# Interface substitutions in a nanobody designed against a cupin domain protein

The target is an (S)-ureidoglycine aminohydrolase cupin domain-containing protein.

Target sequence: MTPIVKRLTADTEFSPQTPVAQPLGDVISQTRVAISQVLEDPRVSLGLWECTPGTWRRQVLQAEYSYFISGKGQFTPDEGEPIHFQGGDAVYFAPGTTGVWNIEETVTKHYFIVG

Starting nanobody, numbered sequentially along the chain: QVQLQESGGGLVQAGGSLRLSCTTSGFGFNPLLESWFRQAPGEEREFVGRINSSSDKIRYADSVKGRFTISRDNAKNTFYLQMNSLKTEDTAVYYCAALSAEPLQSYWGQGTQVTVSS

Folding the sequences together gives this model.
Amino acid sequence: MTPIVKRLTADTEFSPQTPVAQPLGDVISQTRVAISQVLEDPRVSLGLWECTPGTWRRQVLQAEYSYFISGKGQFTPDEGEPIHFQGGDAVYFAPGTTGVWNIEETVTKHYFIVG
Amino acid sequence: QVQLQESGGGLVQAGGSLRLSCTTSGFGFNPLLESWFRQAPGEEREFVGRINSSSDKIRYADSVKGRFTISRDNAKNTFYLQMNSLKTEDTAVYYCAALSAEPLQSYWGQGTQVTVSS
């Protein structure tokens, strides 16, 4: 098998916006995803994620590394300290993480999910 | 909660055909990308093929191109793997997988055994 190095670009169109499943307020965040289809490794998924302002509850089933390109907000895990983030920040979510997103400005991030 | 369930696996003679189905359940589930993988004993799980939600981008592993076809039936929340001209090296447990946009995460089925006898 030949080793592979691939450039990860936004080469997939964004999906239509979808309202978040568990909103906690009147402003309902919308999400959309642009999948990177260059990798065929079953262990990983990656792409771009966008989320508009709002407060909402999320469960993160698989380990996730996310690098925030722009926007800002915080994630408050059900146990542990709140994590504030903005463009340039990176966040790791362990499998099974539960908590609340508060998106203050529309977020765009690269996500990398293992598992 | 979202669940994926494979069906259609079994024993088939080389040169034969088999169609696998993957049915998704869970209220409101709308996957972006649906994939098939397989794993032979002692091997790592390997990519077989995938199809996006609009069915206009379909990709196959080189080892199955021309023999396997993926398709979707949105009305039944089901996608398929049609396997033709089967070879003994196609013997494996076949898994379906889907990536959802909301929540953003991957889901996997439990696997179905395909055995190709010579």
């Amino acid at each position: 098998m030949t080793p592979i190095v691939k450039r990860l670009t936004a080469d997939t169109e964004f999906s239509p916006q979808t309202p978040v499943a568990q909103p906690l307020g009147d402003v309902i965040s919308q999400t959309r995803v642009a999948i990177s289809q260059v990798l065929e490794d079953p262990r990983v998924s990656l792409g771009l994620w966008e989320c508009t302002p709002g407060t909402w509850r999320r469960q993160v089933l698989q380990a996730e590394y996310s690098y925030f390109i722009s926007g800002k907000g915080q994630f408050t895990p059900d146990e542990g300290e709140p994590i504030h983030f903005q463009g340039g920040d990176a966040v790791y979510f362990a499998p099974g993480t539960t908590g609340v997103w508060n998106i203050e400005e529309t977020v765009t991030k690269h996500y990398f999910i293992v598992g | 909660q979202v669940q994926l369930q494979e069906s259609g696996g079994g024993l088939v003679q080389a040169g034969g055909s088999l169609r696998l189905s993957c049915t998704t359940s869970g209220f409101g589930f709308n996957p972006l990308l649906e994939s098939w993988f397989r794993q032979a004993p002692g091997e790592e799980r390997e990519f077989v093929g995938r199809i996006n939600s609009s069915s206009d981008k379909i990709r196959y592993a080189d080892s199955v191109k021309g023999r396997f076809t993926i398709s979707r039936d949105n009305a039944k929340n089901t996608f398929y793997l049609q396997m033709n001209s089967l070879k003994t090296e196609d013997t494996a447990v076949y898994y379906c997988a889907a990536l959802s946009a909301e929540p953003l995460q991957s889901y996997w089925g439990q696997g179905t055994q395909v055995t190709v006898s010579s």

All structures and outcomes described here are computed predictions, not experimental measurements.

## 1. E102M

In the binder's CDR3, E102 lies against target T18 and V20 and hydrogen-bonds to T31 and the backbone of A21. With E102M engineered in, the binder is predicted to be a looser partner than the starting design, which remains the current lead. No reliable pose emerges, but methionine cannot reproduce the carboxylate's hydrogen bonds, which may explain the loss.

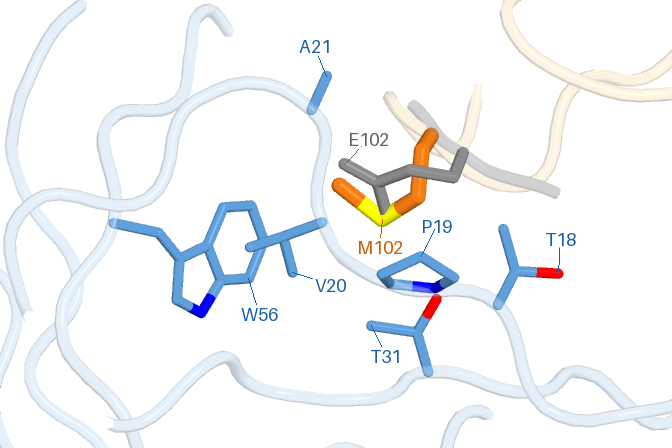
E102M near target T18, V20, A21 and T31, with the old side chain in gray, the new one in orange and target residues in blue. Each close-up shows one of several predicted models, with close polar atoms joined by dashes; a bond that most other predictions lack is treated as absent in the text.

## 2. L33W+R50H+L99M+Q105W

Binder L33 and L99 both touch target I35, while binder R50 hydrogen-bonds to the target backbone at Q37 and L39, and binder Q105 does so at L61. Following L33W+R50H+L99M+Q105W, the modelled complex shows impaired binding. Its geometry is uncertain. Two bulky tryptophans and altered hydrogen-bond donors are plausible causes, but no single substitution can be blamed.

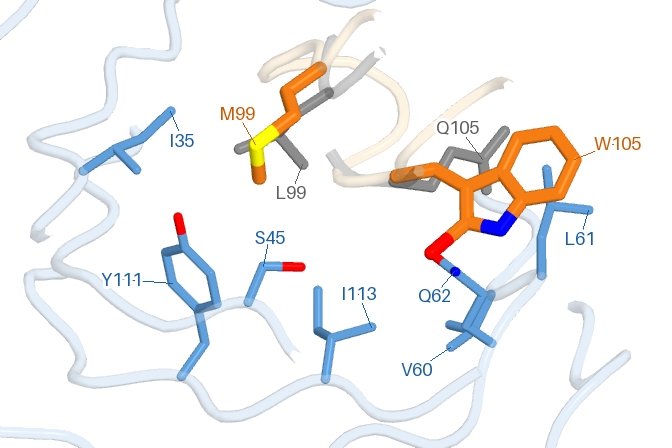
Q105W and L99M with target I35, S45, L61 and Q62.

## 3. R50L+Q105N

This design replaces R50 in CDR2, which bonds to the backbone of target Q37 and L39, and shortens Q105 in CDR3, which contacts target L61. Compared with the current lead, it shows a predicted gain in affinity, and both substitutions are carried forward.

L50 makes no lasting contact. N105 still rests against target L61 but now hydrogen-bonds to target R58, and binder Y107 also settles against L61. The shorter amide may fit this edge of the site better, although the two substitutions are not tested separately.

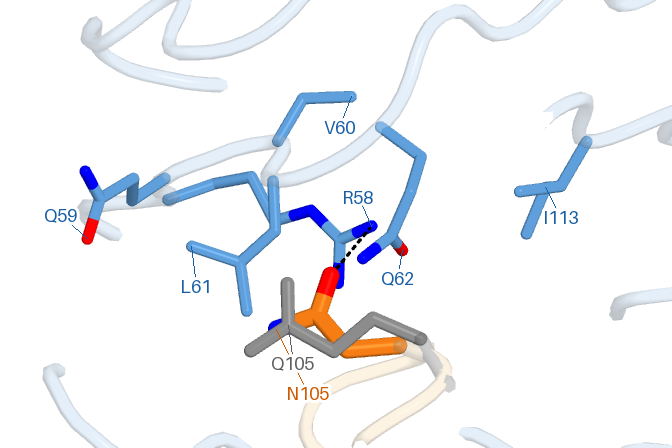
Q105N with target R58, Q59, L61 and Q62.

## 4. L33V+N52Y+L104P+Y107F

Binder L33 touches target I35, binder N52 grazes T12, and binder Y107 meets L61. In CDR3, L104 sits against target V33, W49 and Y111, with its backbone bonded to target R58. The predicted consequence of L33V+N52Y+L104P+Y107F for complex formation is a loss. The binder cannot be placed with confidence. Proline may distort the loop at a hydrophobic anchor, though the other substitutions could also contribute.

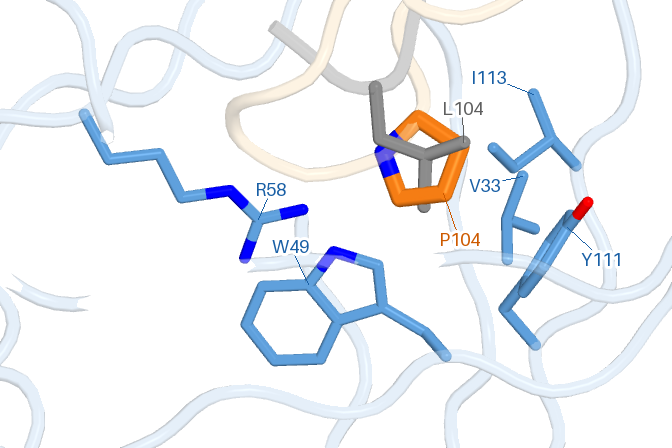
L104P with target V33, W49, R58 and Y111.

## 5. L104G

L104G alone removes the side chain that meets target V33, W49 and Y111. Relative to the current lead, this binder shows a predicted loss of affinity. The new contacts are unresolved, but glycine presumably leaves the hydrophobic face of these target strands uncovered and makes CDR3 more flexible.

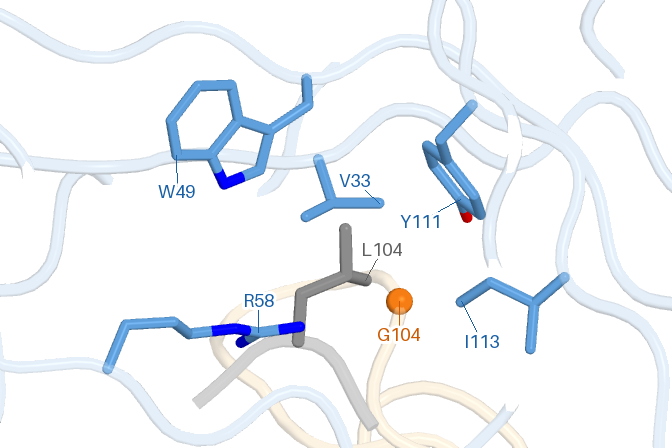
L104G, overlaid on the earlier design's pose, with target V33, W49, Y111 and I113.

## 6. Y107W

Y107W enlarges the CDR3 aromatic ring that leans on target L61. Given this substitution, binding is expected to diminish. W107 keeps the L61 contact, while binder E102 gains packing against target A21 but loses its contact with T18 and its hydrogen bond to T31. The larger ring may disturb the rest of the loop without finding a new partner of its own.

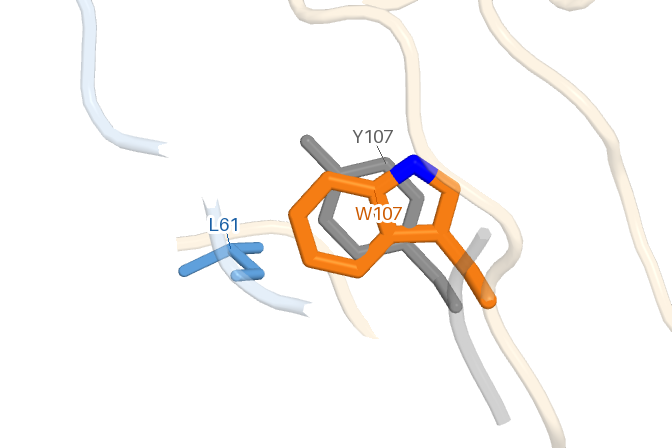
Y107W beside target L61.

## 7. L50R+N52L

In CDR2, L50 has no persistent partner and N52 only brushes target T12. If L50R+N52L is introduced, the target is predicted to find the binder a far looser partner. No dependable pose is obtained, and the sparse contacts of the old residues do not explain so large an effect.

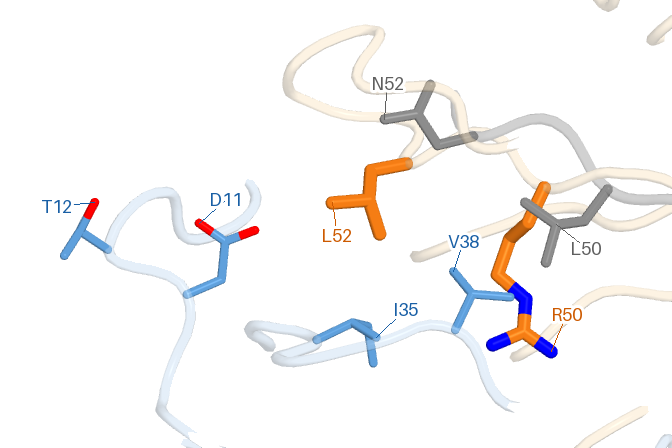
L50R+N52L with target D11, T12, I35 and V38.

## 8. N105H

Binder N105 hydrogen-bonds to target R58 and lies against L61. Following N105H, the complex shows impaired binding in the prediction. The position of the histidine is uncertain, but its bulkier ring may be unable to match the hydrogen-bond geometry of the small amide.

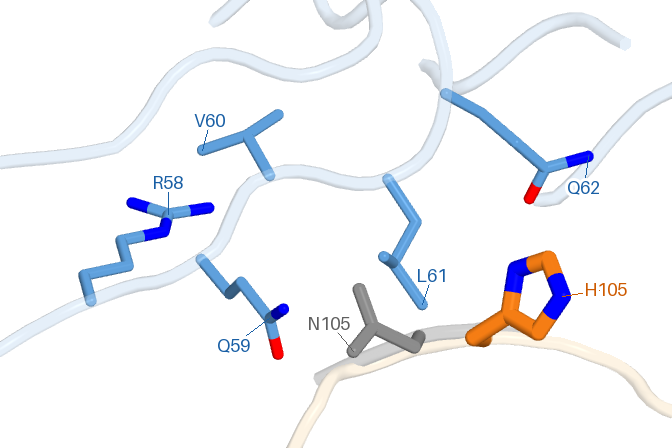
N105H with target R58, Q59 and L61.

## 9. L32A+L50R+N52L+A101S

The CDR2 pair from design 7 returns alongside substitutions at binder L32, which contacts target V33 and I35, and binder A101, which skims target S15, T31 and V33. The computed effect on binding is favorable, and the design with all four substitutions becomes the current lead.

S101 forms backbone hydrogen bonds with target T31 and W49, adds a side-chain bond to T31, and nestles against T31, R32 and V33. Binder L52 reaches target I35, A32 and R50 make only glancing contacts, and binder E102 gives up its bond to T31. Because L50R+N52L alone fares much worse, the reversal depends on L32A, A101S or both. One reading is that a smaller residue in CDR1 lets CDR3 approach the target strand, where serine can bond.

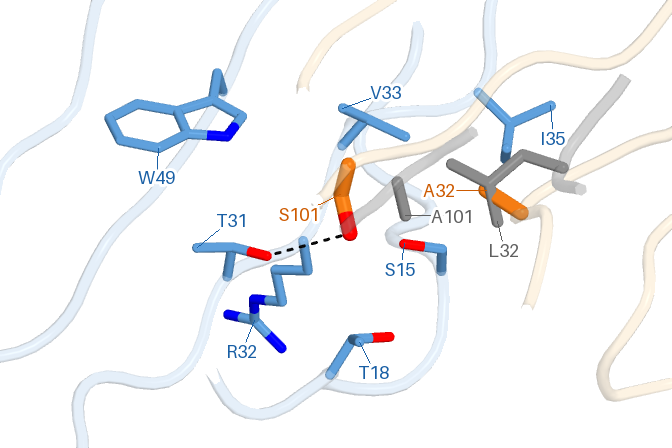
A101S and L32A with target T31, R32, V33, I35 and W49.

## 10. N30M+L52I+L99F+E102Y

Binder N30 lightly touches target T18, binder L52 contacts I35, and binder L99 now only grazes V33, S45 and Y111. Binder E102 engages target T18, V20 and the A21 backbone. For complex formation, the predicted result of N30M+L52I+L99F+E102Y is a large loss.

The pose shifts. M30 has no stable partner, I52 moves to target E13, S15 and P16, F99 meets target I35, and Y102 lies against target V20, A21 and W56 without the backbone hydrogen bond. Binder F47 leaves target E40, and binder E44 comes close to that acidic residue. The lost bond and the repulsion between like charges may outweigh the new packing.

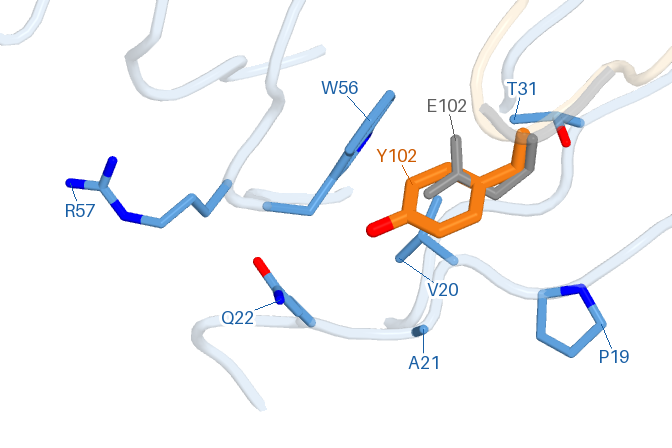
E102Y with target V20, A21, T31 and W56.

## 11. S101I

Binder S101 hydrogen-bonds to target T31 and W49 and lies along T31, R32 and V33. Against the current lead, the binder carrying S101I shows a loss of predicted affinity. I101 still touches T31 and V33, but the hydrogen bonds disappear, including those made by its backbone. The branched side chain probably holds the loop away from the strand, and new contacts from binder F29 to target T18 and P19 do not appear to compensate.

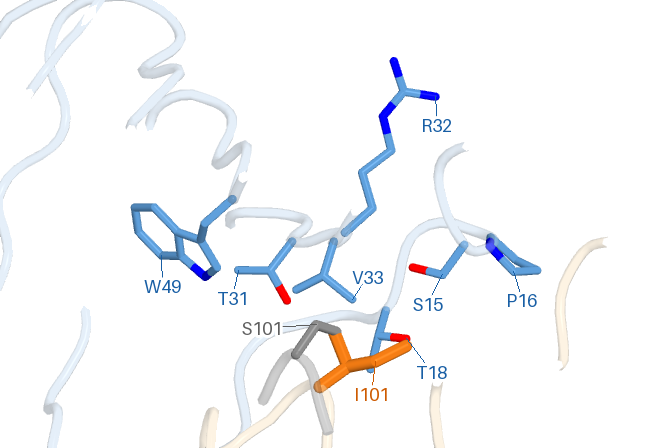
S101I with target T31, R32, V33 and W49.

## 12. R50H+L52F+L99W+S101W

Rings replace four binder residues: L52 on target I35, S101 bonded to target T31 and W49, and the lightly engaged R50 and L99. Given these substitutions, the model expects greatly diminished binding. It finds no convincing arrangement for the complex. Crowding around target V33 and I35 is a likely cause, although the individual effects cannot be separated.

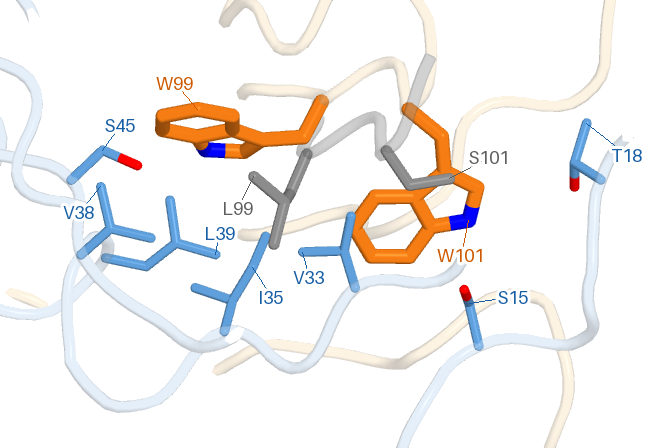
S101W and L99W with target S15, V33, I35 and S45.

## 13. S101I+E102F

Binder S101 and E102 together supply hydrogen bonds to target T31, W49 and A21. With S101I+E102F built in, the binder is predicted to be a much looser partner. Its contacts cannot be assigned reliably. The drop exceeds that for S101I alone, which suggests a further cost from phenylalanine, perhaps because it cannot bond to the A21 backbone.

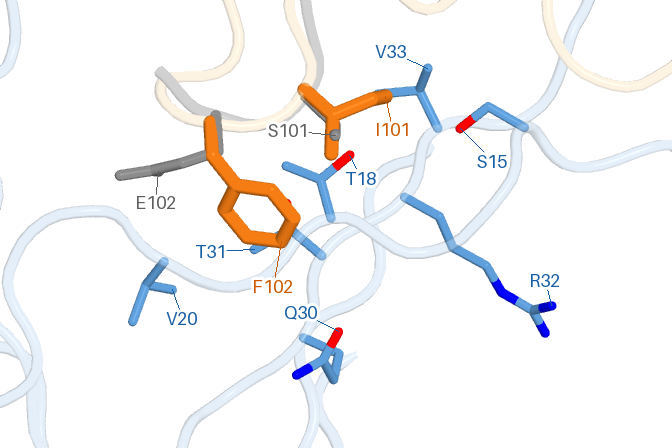
S101I+E102F, overlaid on the earlier design's pose, with target T18, V20, T31 and V33.

## 14. L99R+S106L

Binder L99 is in marginal contact with target V33, S45 and Y111, and binder S106 hydrogen-bonds to S45. After L99R+S106L, the complex shows weaker computed binding. R99 takes over the bond to target S45 and touches I35, while the L106 backbone bonds to target Q62. However, binder R45 loses target P42, and binder S101 loses its packing with target R32 and V33. The new bonds seem to come at the expense of fit elsewhere.

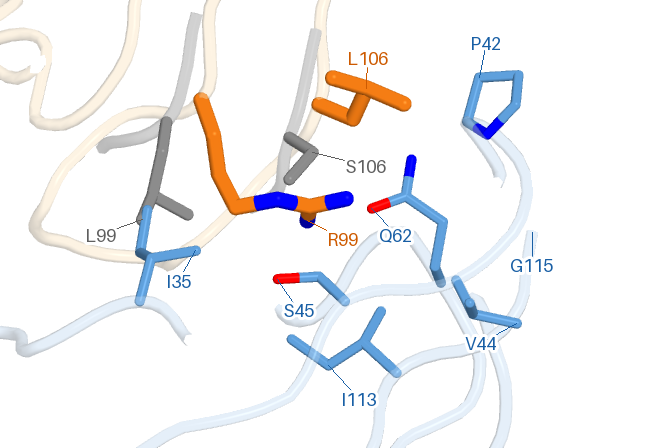
L99R+S106L with target I35, P42, S45 and Q62.

## 15. L33N+S53Y+L104R+Y107F

Binder L33 contacts target I35, and binder L104 covers target W49, Y111 and I113. Binder S53 has no regular partner, and Y107 only just reaches target L61. The predicted effect of L33N+S53Y+L104R+Y107F is strongly detrimental. No pose is well supported, but placing polar or charged groups on two hydrophobic patches would plausibly be costly.

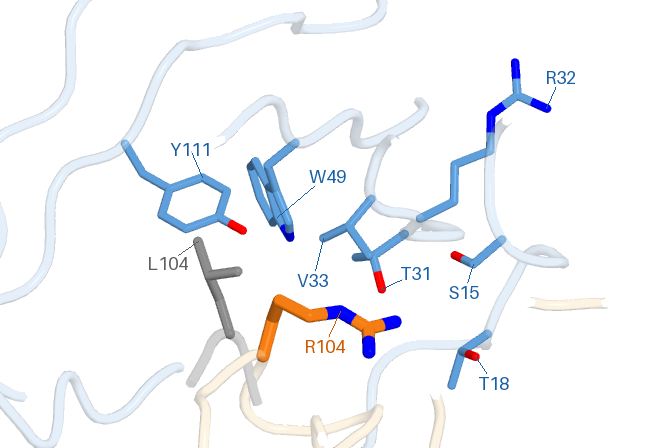
L104R, overlaid on the earlier design's pose, with target V33, W49 and Y111.

## 16. N30Y+R59D+S101K+L104I

Binder N30 and R59 brush target T18 and E40, respectively, while binder S101 and L104 both engage target W49 and its neighbors. The modelled consequence of N30Y+R59D+S101K+L104I is a large loss in binding. With the structure in doubt, any explanation is tentative: D59 may repel target E40, lysine may not fit at position 101, and isoleucine may suit the hydrophobic patch less well than leucine.

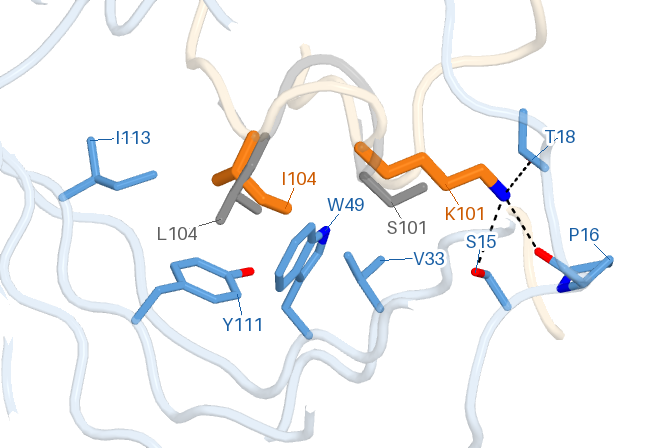
S101K and L104I with target V33, W49, Y111 and I113.

## 17. P103D

P103 lies between E102 and L104 in CDR3 and makes no sustained contact with the target. Compared with the current lead, the binder carrying P103D shows a large gain in predicted affinity, and the substitution is kept.

The D103 backbone hydrogen-bonds to target R58. Binder N30 gains contact with target T18, binder E102 with target W56, and binder N105 bonds to the backbone of target Q59. In exchange, binder S101 loses target R32 and binder S106 loses its bond to target S45. Removing the proline ring probably lets the loop settle more closely. The negative charge may also suit the nearby R58, although no salt bridge is seen.

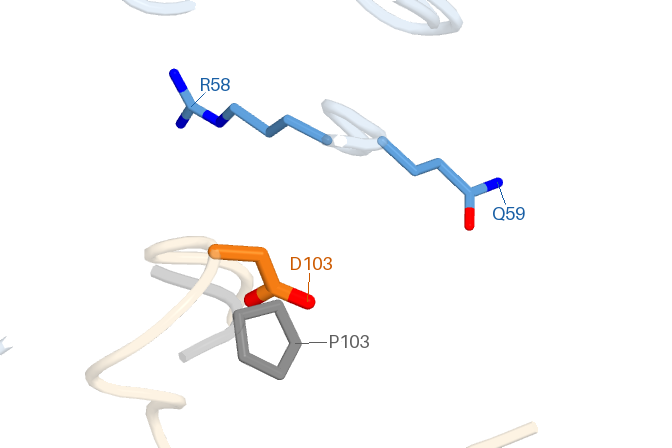
P103D with target R58 and Q59.

## The resulting design and what the target favors

Design 17 is the best overall. It carries L32A+N52L+A101S+P103D+Q105N, with position 50 back to the original arginine. Its interface is modelled with confidence, and it is predicted to bind far better than the starting design.

Final sequence: QVQLQESGGGLVQAGGSLRLSCTTSGFGFNPALESWFRQAPGEEREFVGRILSSSDKIRYADSVKGRFTISRDNAKNTFYLQMNSLKTEDTAVYYCAALSSEDLNSYWGQGTQVTVSS

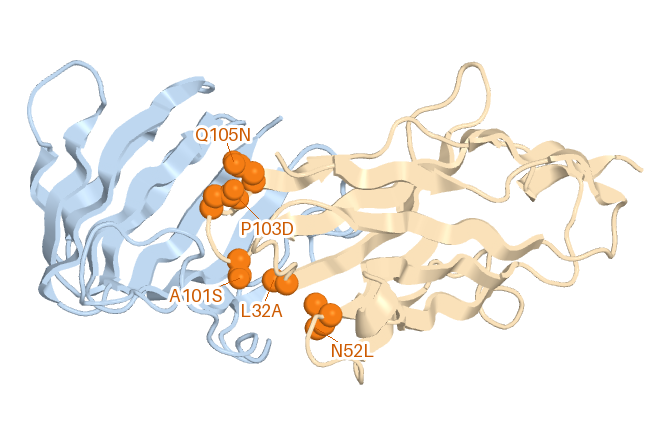
The whole final complex, with the target in pale blue, the binder in pale orange and side chains that differ from the start as orange spheres.

The predictions favor a CDR3 that surrounds a hydrophobic anchor with polar residues. Leucine at binder position 104 covers target W49, Y111 and I113. A small serine at 101 accommodates backbone bonds to target T31 and W49, and glutamate at 102 bonds to the target backbone at A21. Aspartate is preferred to proline at 103, beside target R58, and a short amide at 105 reaches the backbone of target Q59 and L61.

Around this core, binder L33 and L99 provide aliphatic contacts with target I35, and binder Y107 rests on target L61. Framework residues F37, R45, F47 and W108 meet the target loop at E40 and P42, where binder R59 forms a salt bridge with E40. Of these supporting positions, only 107 is varied alone, so the preferences of the others are less certain.

The predictions disfavor removing the leucine at 104, placing hydrophobic side chains larger than alanine at 101 or 102, and enlarging N105 to histidine or Y107 to tryptophan. Designs with several substitutions also suggest, more tentatively, avoiding clusters of bulky rings near target V33 and I35, a charge at binder position 104, and acidic side chains near target E40.